Biochemist: The target is the ATP synthase epsilon chain from Bacillota: MPEKPQTKRIWLEVVTPSKLELRKEVEYVVVPTIDGIIGILPGHIRLMTPLATGVLRYKIDNQDYYMAVSEGYLEVTPHKVIVLAEAADLPEEIDVQQALAEKRKAEAEMYKPFSQNMEIALSRAISKLEVARKTGQKIE

The starting nanobody is: EVQLVESGGGVVQPGGSLRLSCVASRITFSDRAMAWYRQTPGNQRDWLATISPSGAALYADSVKGRFTVSRDNAKNTVYLQMNSLRPEDTALYYCRDLTDDYWGQGTLVTVSS

Predicted complex (target, then binder):
């Protein structure tokens, strides 16, 4: 019988100041960047670009996984993706009630001009809530 | 056998500058994120800066604008350029390999008038 094609994989490393948050071989990863959401497949050309706050998605064995990432950099080689983030949260690390409170606080202050801290805080809270939603956690 | 060795620490006046070096041996240095931390007695190690394999860097707010991390992959070395030093920068400074979680032994920086 002919040999079946194997799914190519690429290393994904998510690094924060405190630790290596994630290291796994994945089938692909989808990363929020300042220029939009970028999909990375094995063999991708070299790329380095600033990371945006948002939801990182990766696939292993036909199953999607999610984590929240904040500002930083994305660095890609044909065999490795490094996400260097100021903060990253796995689904089990997210406190949904705290994220909801952070979202409400940022929304209450959204009319202040030139407040980049509020916009970042809102985006971070929304990203955590979206990860929680995607992984089956209850959100009111 | 993996070693990270910091050097370049010393005594300097407030407002002065120092350049720290960390030489790595027996690792594949060019594909690793590296970081600098510091520690005062009785406290946890504080993160200062992280640098990706290609040179992208993140900084803690307390050192942003004063410290610059860089690397020379041909020499397996990561650097921390510290400018406008203050007495509160007095600490033992460590480099760290974030991929396999190796630490150096530290180099002491003392900022005093």
């Amino acid at each position: 019988m002919p040999e079946k094609p194997q799914t190519k994989r690429i290393w994904l490393e998510v690094v924060t100041p405190s630790k290596l948050e994630l290291r796994k071989e994945v089938e692909y990863v989808v990363v929020p960047t300042i220029d939009g959401i970028i999909g990375i497949l094995p063999g991708h050309i070299r790329l380095m670009t600033p990371l945006a706050t948002g939801v990182l998605r990766y696939k292993i064995d036909n199953q999607d996984y999610y984590m929240a990432v904040s500002e930083g950099y994305l660095e890609v080689t044909p065999h490795k993706v490094i996400v260097l983030a100021e903060a990253a949260d796995l689904p089990e690390e997210i406190d949904v009630q705290q994220a909801l409170a952070e979202k409400r606080k940022a929304e209450a202050e959204m009319y202040k001009p030139f407040s980049q801290n509020m916009e970042i805080a809102l985006s971070r809270a929304i990203s955590k809530l979206e990860v929680a939603r995607k992984t089956g956690q209850k959100i009111e | 056998e993996v070693q990270l060795v910091e050097s370049g620490g010393g005594v300097v006046q407030p407002g002065g500058s120092l350049r720290l070096s960390c030489v790595a041996s027996r690792i594949t240095f060019s594909d690793r994120a590296m970081a600098w931390y510091r520690q005062t007695p009785g406290n946890q190690r504080d993160w200062l800066a992280t640098i990706s394999p290609s040179g992208a860097a993140l900084y803690a707010d307390s050192v942003k604008g004063r410290f610059t991390v860089s690397r020379d992959n041909a020499k397996n070395t990561v650097y921390l350029q510290m400018n406008s030093l203050r007495p509160e920068d007095t600490a033992l400074y460590y480099c760290r390999d974030l991929t396999d979680d190796y630490w150096g032994q530290g180099t002491l920086v003392t900022v005093s008038s």

How does it sit?

Structural biologist: Mostly against the target's strands. In CDR2, S52 and S54 hydrogen-bond to target E75, while T50, P53, A56 and L58 cover a patch including target M48, Y73, I82 and L84. Binder Y37 and R96 hydrogen-bond to the backbone of target loop residues P17 and S18. All structures and binding effects here are computed, not measured. Numbering runs sequentially along each chain.

Biochemist: The first step is A57T/L98I. A57 grazes target Y73, and L98 rests on target V15.

Structural biologist: The pair is expected to enhance affinity and becomes the parent sequence. I98 reaches target V15, K19 and L20, while T57 stays peripheral. Binder P53 leaves target E75, but T99 gains a backbone hydrogen bond and D100 a salt bridge to target R23. Isoleucine may seat CDR3 better, though neither replacement is isolated.

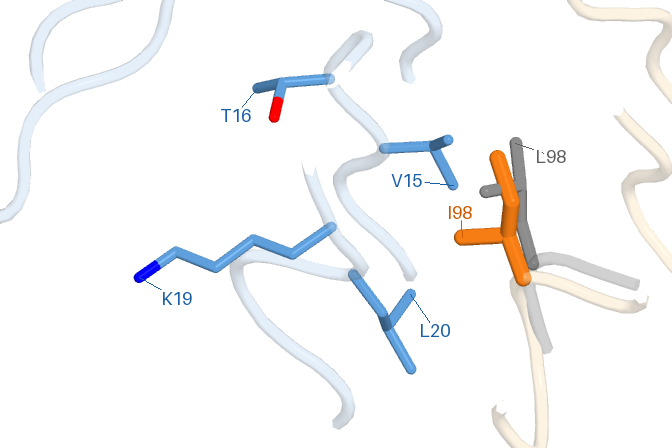
L98I, old side chain gray and new orange, with target V15, K19 and L20 in blue. These views use one predicted model apiece and draw its polar contacts as dashes; the text follows the consensus of the predictions, so the two can differ.

Biochemist: What about T57V/L58K? T57 brushes target Y73 and L84; L58 lies against both, plus target A85 and E86.

Structural biologist: That is predicted to be severely damaging. No reliable pose emerges, perhaps because lysine puts a charge on a largely hydrophobic patch.

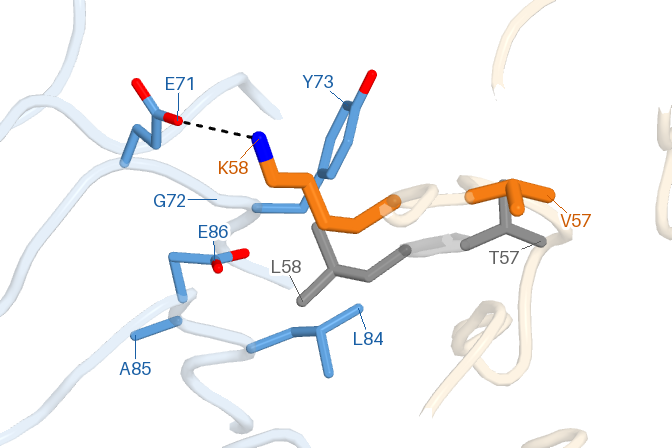
T57V/L58K near target Y73, L84 and E86.

Biochemist: And D31E/I98L? D31 now only skims target K80, while I98 contacts target V15, K19 and L20.

Structural biologist: It is expected to reduce affinity sharply. E31 makes a backbone hydrogen bond to target K80, but L98 keeps only target V15, and binder D100 loses its salt bridge. Leucine's different branching may unsettle CDR3.

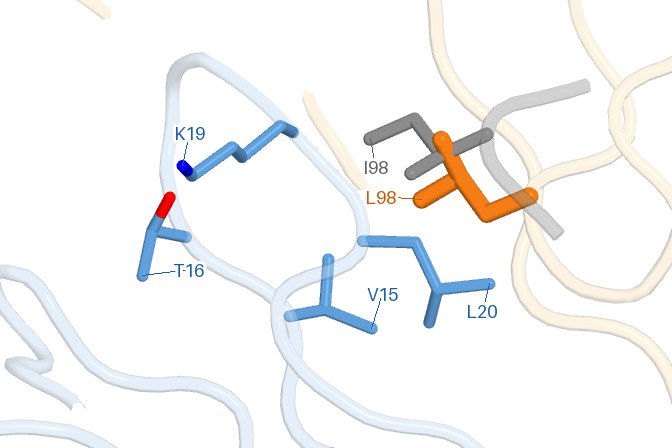
I98L beside target V15, K19 and L20.

Biochemist: S54D/D101E? S54 hydrogen-bonds to target E75; D101 has no lasting contact.

Structural biologist: This step is predicted to be very damaging, leaving no dependable pose. Repulsion between aspartate and target E75 is a plausible cause.

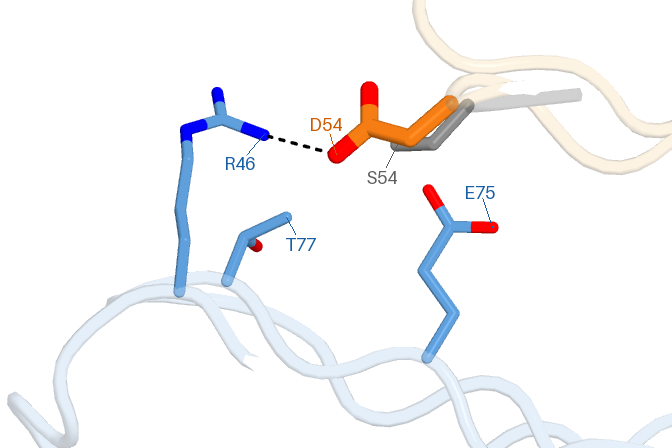
S54D with target R46, E75 and T77.

Biochemist: In T50F/G55N, T50 sits on target L84, and G55 just reaches target E75.

Structural biologist: Together they are expected to reduce affinity greatly. F50 meets target V15, T16 and P17 instead, N55 holds no steady contact, and binder L58 loses target A85 and E86. The bulky ring may displace CDR2.

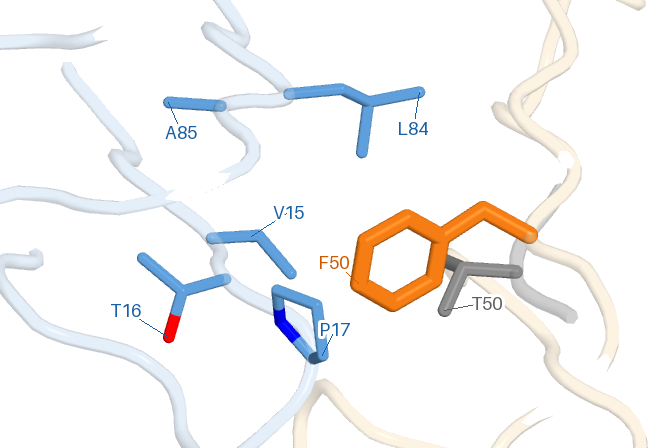
T50F among target V15, T16, P17 and L84.

Biochemist: How does A56I/I98L fare? A56 nestles against target M48 and Y73, and I98 against target V15, K19 and L20.

Structural biologist: It is predicted to be highly damaging, with no convincing placement. Isoleucine may crowd alanine's site, but I98L could also be responsible.

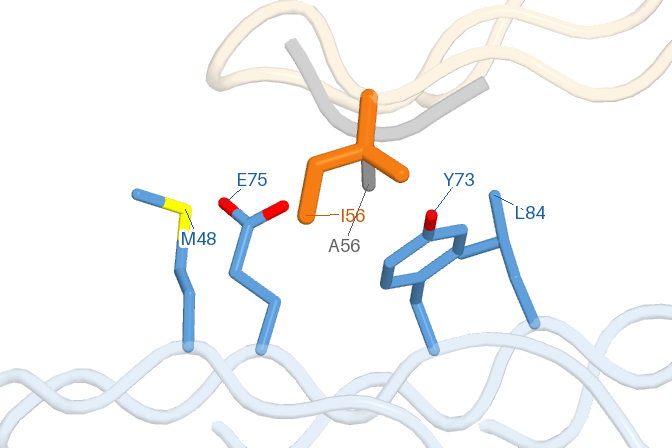
A56I near target M48 and Y73.

Biochemist: G55S/L58V? G55 grazes target E75; L58 covers target Y73 and L84 through E86.

Structural biologist: Affinity is expected to be much reduced, and the pose is uncertain. Valine may be too short for the patch, or the loop may need glycine's flexibility.

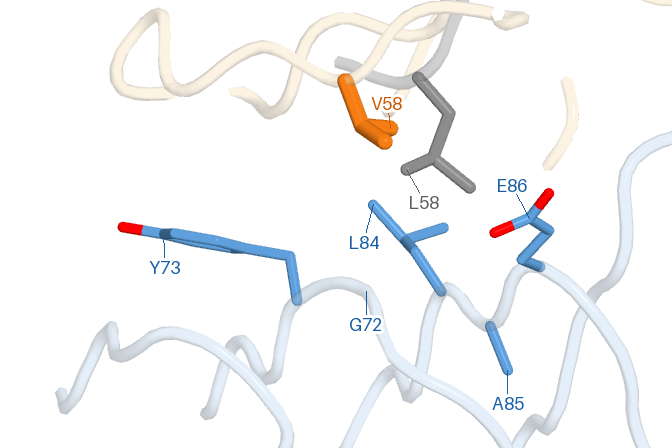
L58V beside target Y73, L84 and E86.

Biochemist: S52T/L58Y changes that same leucine, plus a serine hydrogen-bonded to target E75.

Structural biologist: The combination is predicted to be strongly damaging. Without a trustworthy pose, I can only suggest that the added bulk fits poorly.

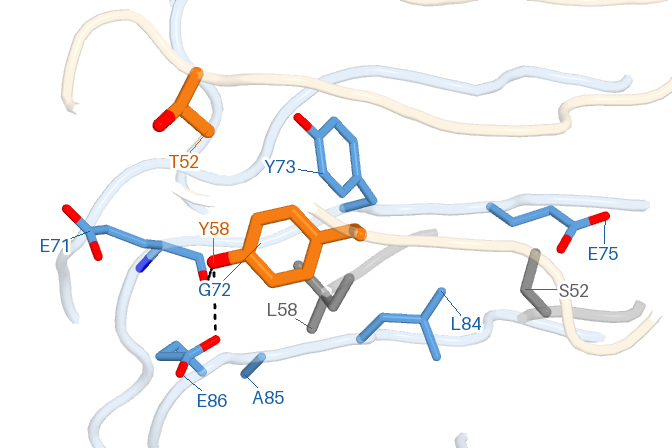
S52T/L58Y with target Y73, E75 and L84.

Biochemist: What of T50Q/R96L? T50 touches target L84, and R96 bonds to the backbone of target S18.

Structural biologist: It is expected to reduce affinity steeply, and no clear binding mode appears. Leucine's side chain cannot donate a hydrogen bond, and glutamine may suit target L84 poorly.

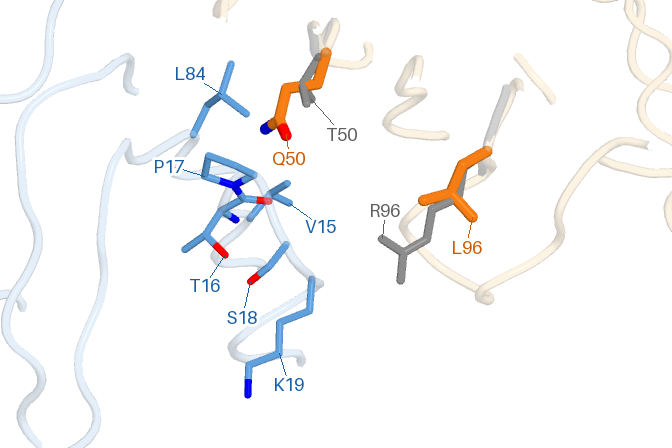
T50Q/R96L overlaid on the parent's pose, near target S18 and L84.

Biochemist: And S54R alone, at the serine bonded to target E75?

Structural biologist: That is predicted to be advantageous and is carried forward. R54 keeps the backbone hydrogen bond and lies along target R46, E75 and T77, while binder S52 gains target L84. Broader packing apparently outweighs the like charge of target R46.

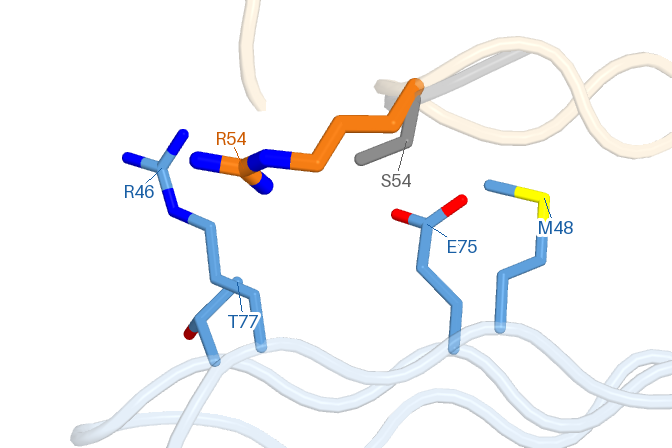
S54R beside target R46, E75 and T77.

Biochemist: A33V/R54N replaces that arginine, along with an alanine resting on target V15.

Structural biologist: This is expected to enhance affinity, giving a new parent sequence. V33 spans target V15 and I82. N54 adds a side-chain hydrogen bond to target E75 and removes the charge near target R46, although binder S52 leaves target L84. Either replacement could supply the gain.

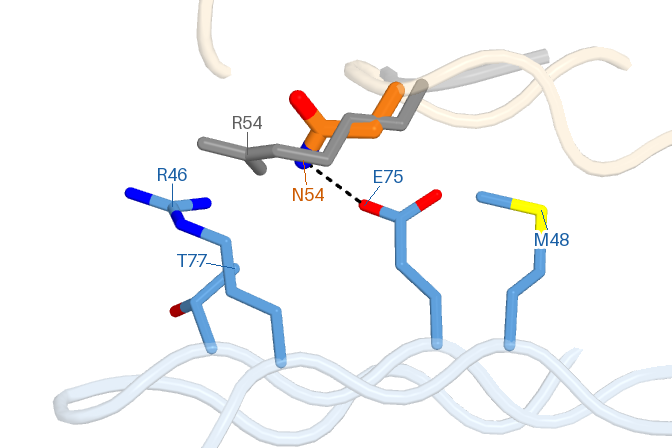
R54N with target R46, E75 and T77.

Biochemist: A56D/T57R? A56 contacts target M48 and Y73; T57 brushes target Y73 and L84.

Structural biologist: The pair is predicted to be severely damaging, and no credible pose results. Burying aspartate against methionine and an aromatic ring is probably costly.

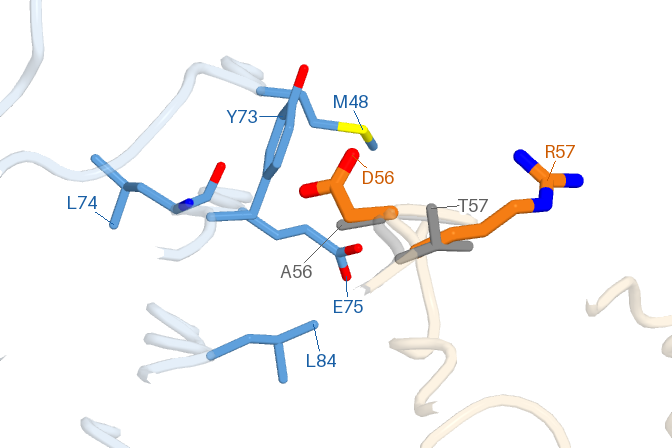
A56D/T57R overlaid on the parent's pose, near target M48 and Y73.

Biochemist: Take T50I/R96P, where T50 meets target L84 and R96 bonds to target S18.

Structural biologist: It is expected to reduce affinity. I50 still meets target L84, and binder S52 and T99 gain packing, but P96 makes no stable contact. The missing hydrogen bond or proline's rigidity may explain it.

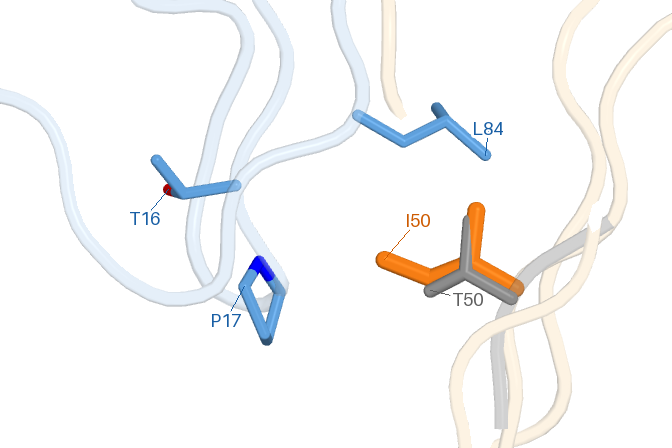
T50I near target T16, P17 and L84.

Biochemist: V33P/I98L? V33 lies on target V15 and I82, and I98 now on target V15 and K19.

Structural biologist: That is predicted to be very damaging. P33 merely skims target E13 and V15, and L98 target V15 and L20, suggesting a loosened hydrophobic cluster.

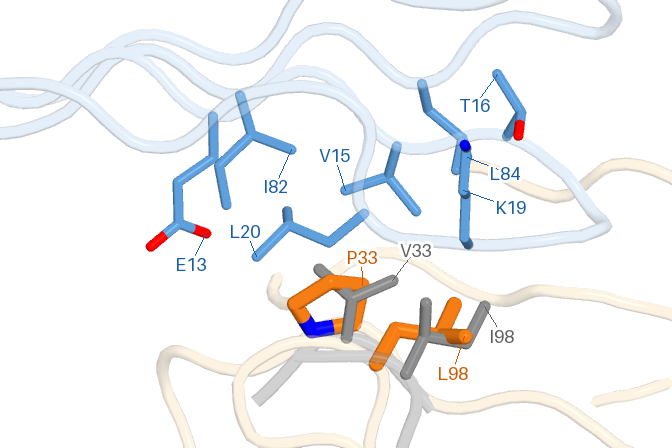
V33P/I98L around target V15, K19 and I82.

Biochemist: And L58S/I98Y? L58 now covers target G72, L84 and E86, with I98 on target V15 and K19.

Structural biologist: A large reduction in affinity is expected, with no settled pose. Serine probably gives up packing, while tyrosine may be oversized.

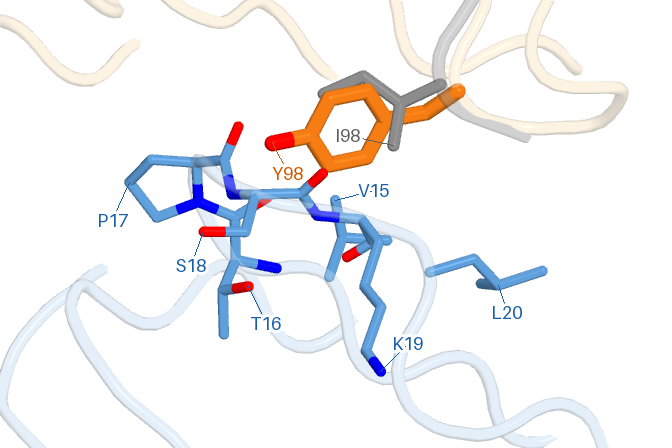
I98Y overlaid on the parent's pose, beside target V15 and K19.

Biochemist: What does D31E do alone? D31 lightly touches target K80.

Structural biologist: It is predicted to be tolerated, with essentially no change, and the parent sequence keeps D31. E31 is equally marginal. That points to I98L as the problem in D31E/I98L, though the background differs.

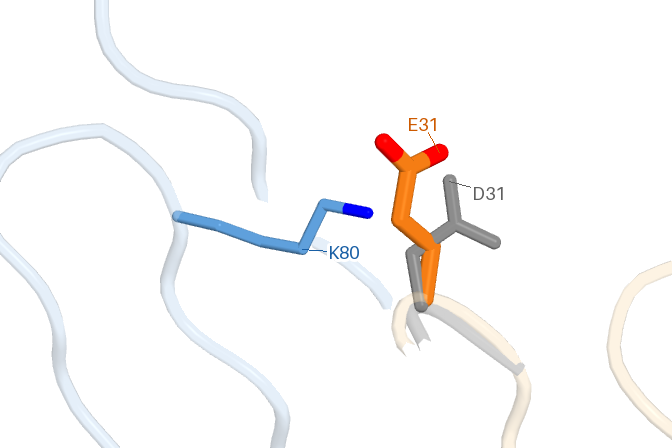
D31E near target K80.

Biochemist: N54L/L58D? N54 hydrogen-bonds to target E75; L58 rests on target G72, L84 and E86.

Structural biologist: This step is predicted to be damaging. L54 keeps the backbone bond and contacts target R46, E75 and T77, much as arginine does. D58 loses leucine's packing and sits near the like charge of target E86, making it the likelier cause.

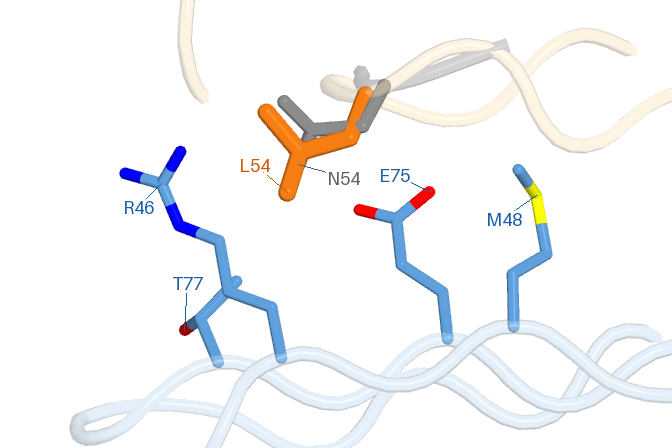
N54L with target R46, E75 and T77.

Biochemist: How about V33M/N54K? V33 touches target V15 and I82, and N54 bonds to target E75.

Structural biologist: It is expected to reduce affinity greatly, and the placement is unreliable. Since position 54 accepts arginine, crowding by methionine seems likelier than trouble from lysine's charge, but neither is isolated.

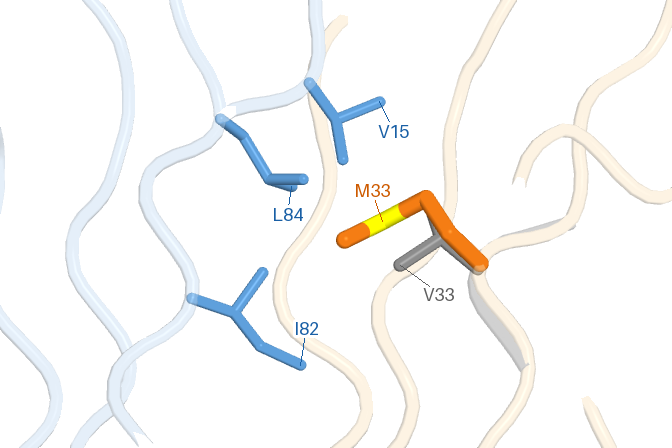
V33M overlaid on the parent's pose, near target V15, I82 and L84.

Biochemist: Which design comes out best overall?

Structural biologist: The one carrying A33V/S54N/A57T/L98I, with a confidently modelled interface and predicted affinity far above the start: EVQLVESGGGVVQPGGSLRLSCVASRITFSDRVMAWYRQTPGNQRDWLATISPNGATLYADSVKGRFTVSRDNAKNTVYLQMNSLRPEDTALYYCRDITDDYWGQGTLVTVSS

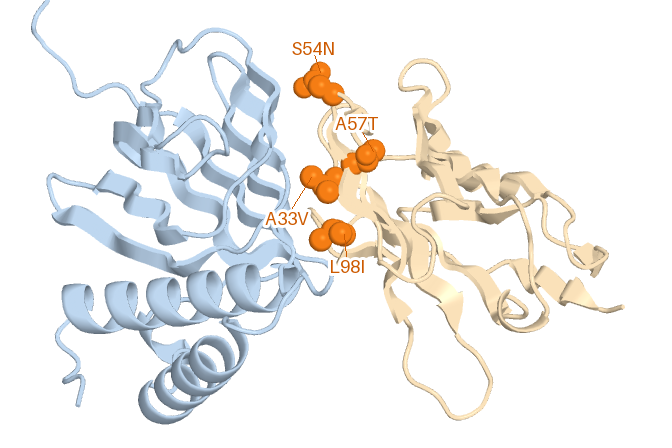
The final complex, target pale blue and binder pale orange, with side chains that differ from the start as orange spheres.

Biochemist: So what does this target want from a binder?

Structural biologist: The predictions favor compact, branched hydrophobic residues, V33 and I98, around target V15, with small T50 and A56 and a leucine at 58 over the patch around target Y73 and L84. Target E75 suits hydrogen-bond donors such as S52 and N54, though 54 also accepts arginine. Binder Y37, W47 and R96 hold the target's P17–S18 loop, while T99 and D100 engage target R23.

They disfavor charge at binder positions 56 and 58, aspartate at 54, extra bulk at 33, 50 or 56, proline at 33 or 96, and a return to leucine at 98. Those warnings come from paired replacements, so the blame on any one residue remains an inference.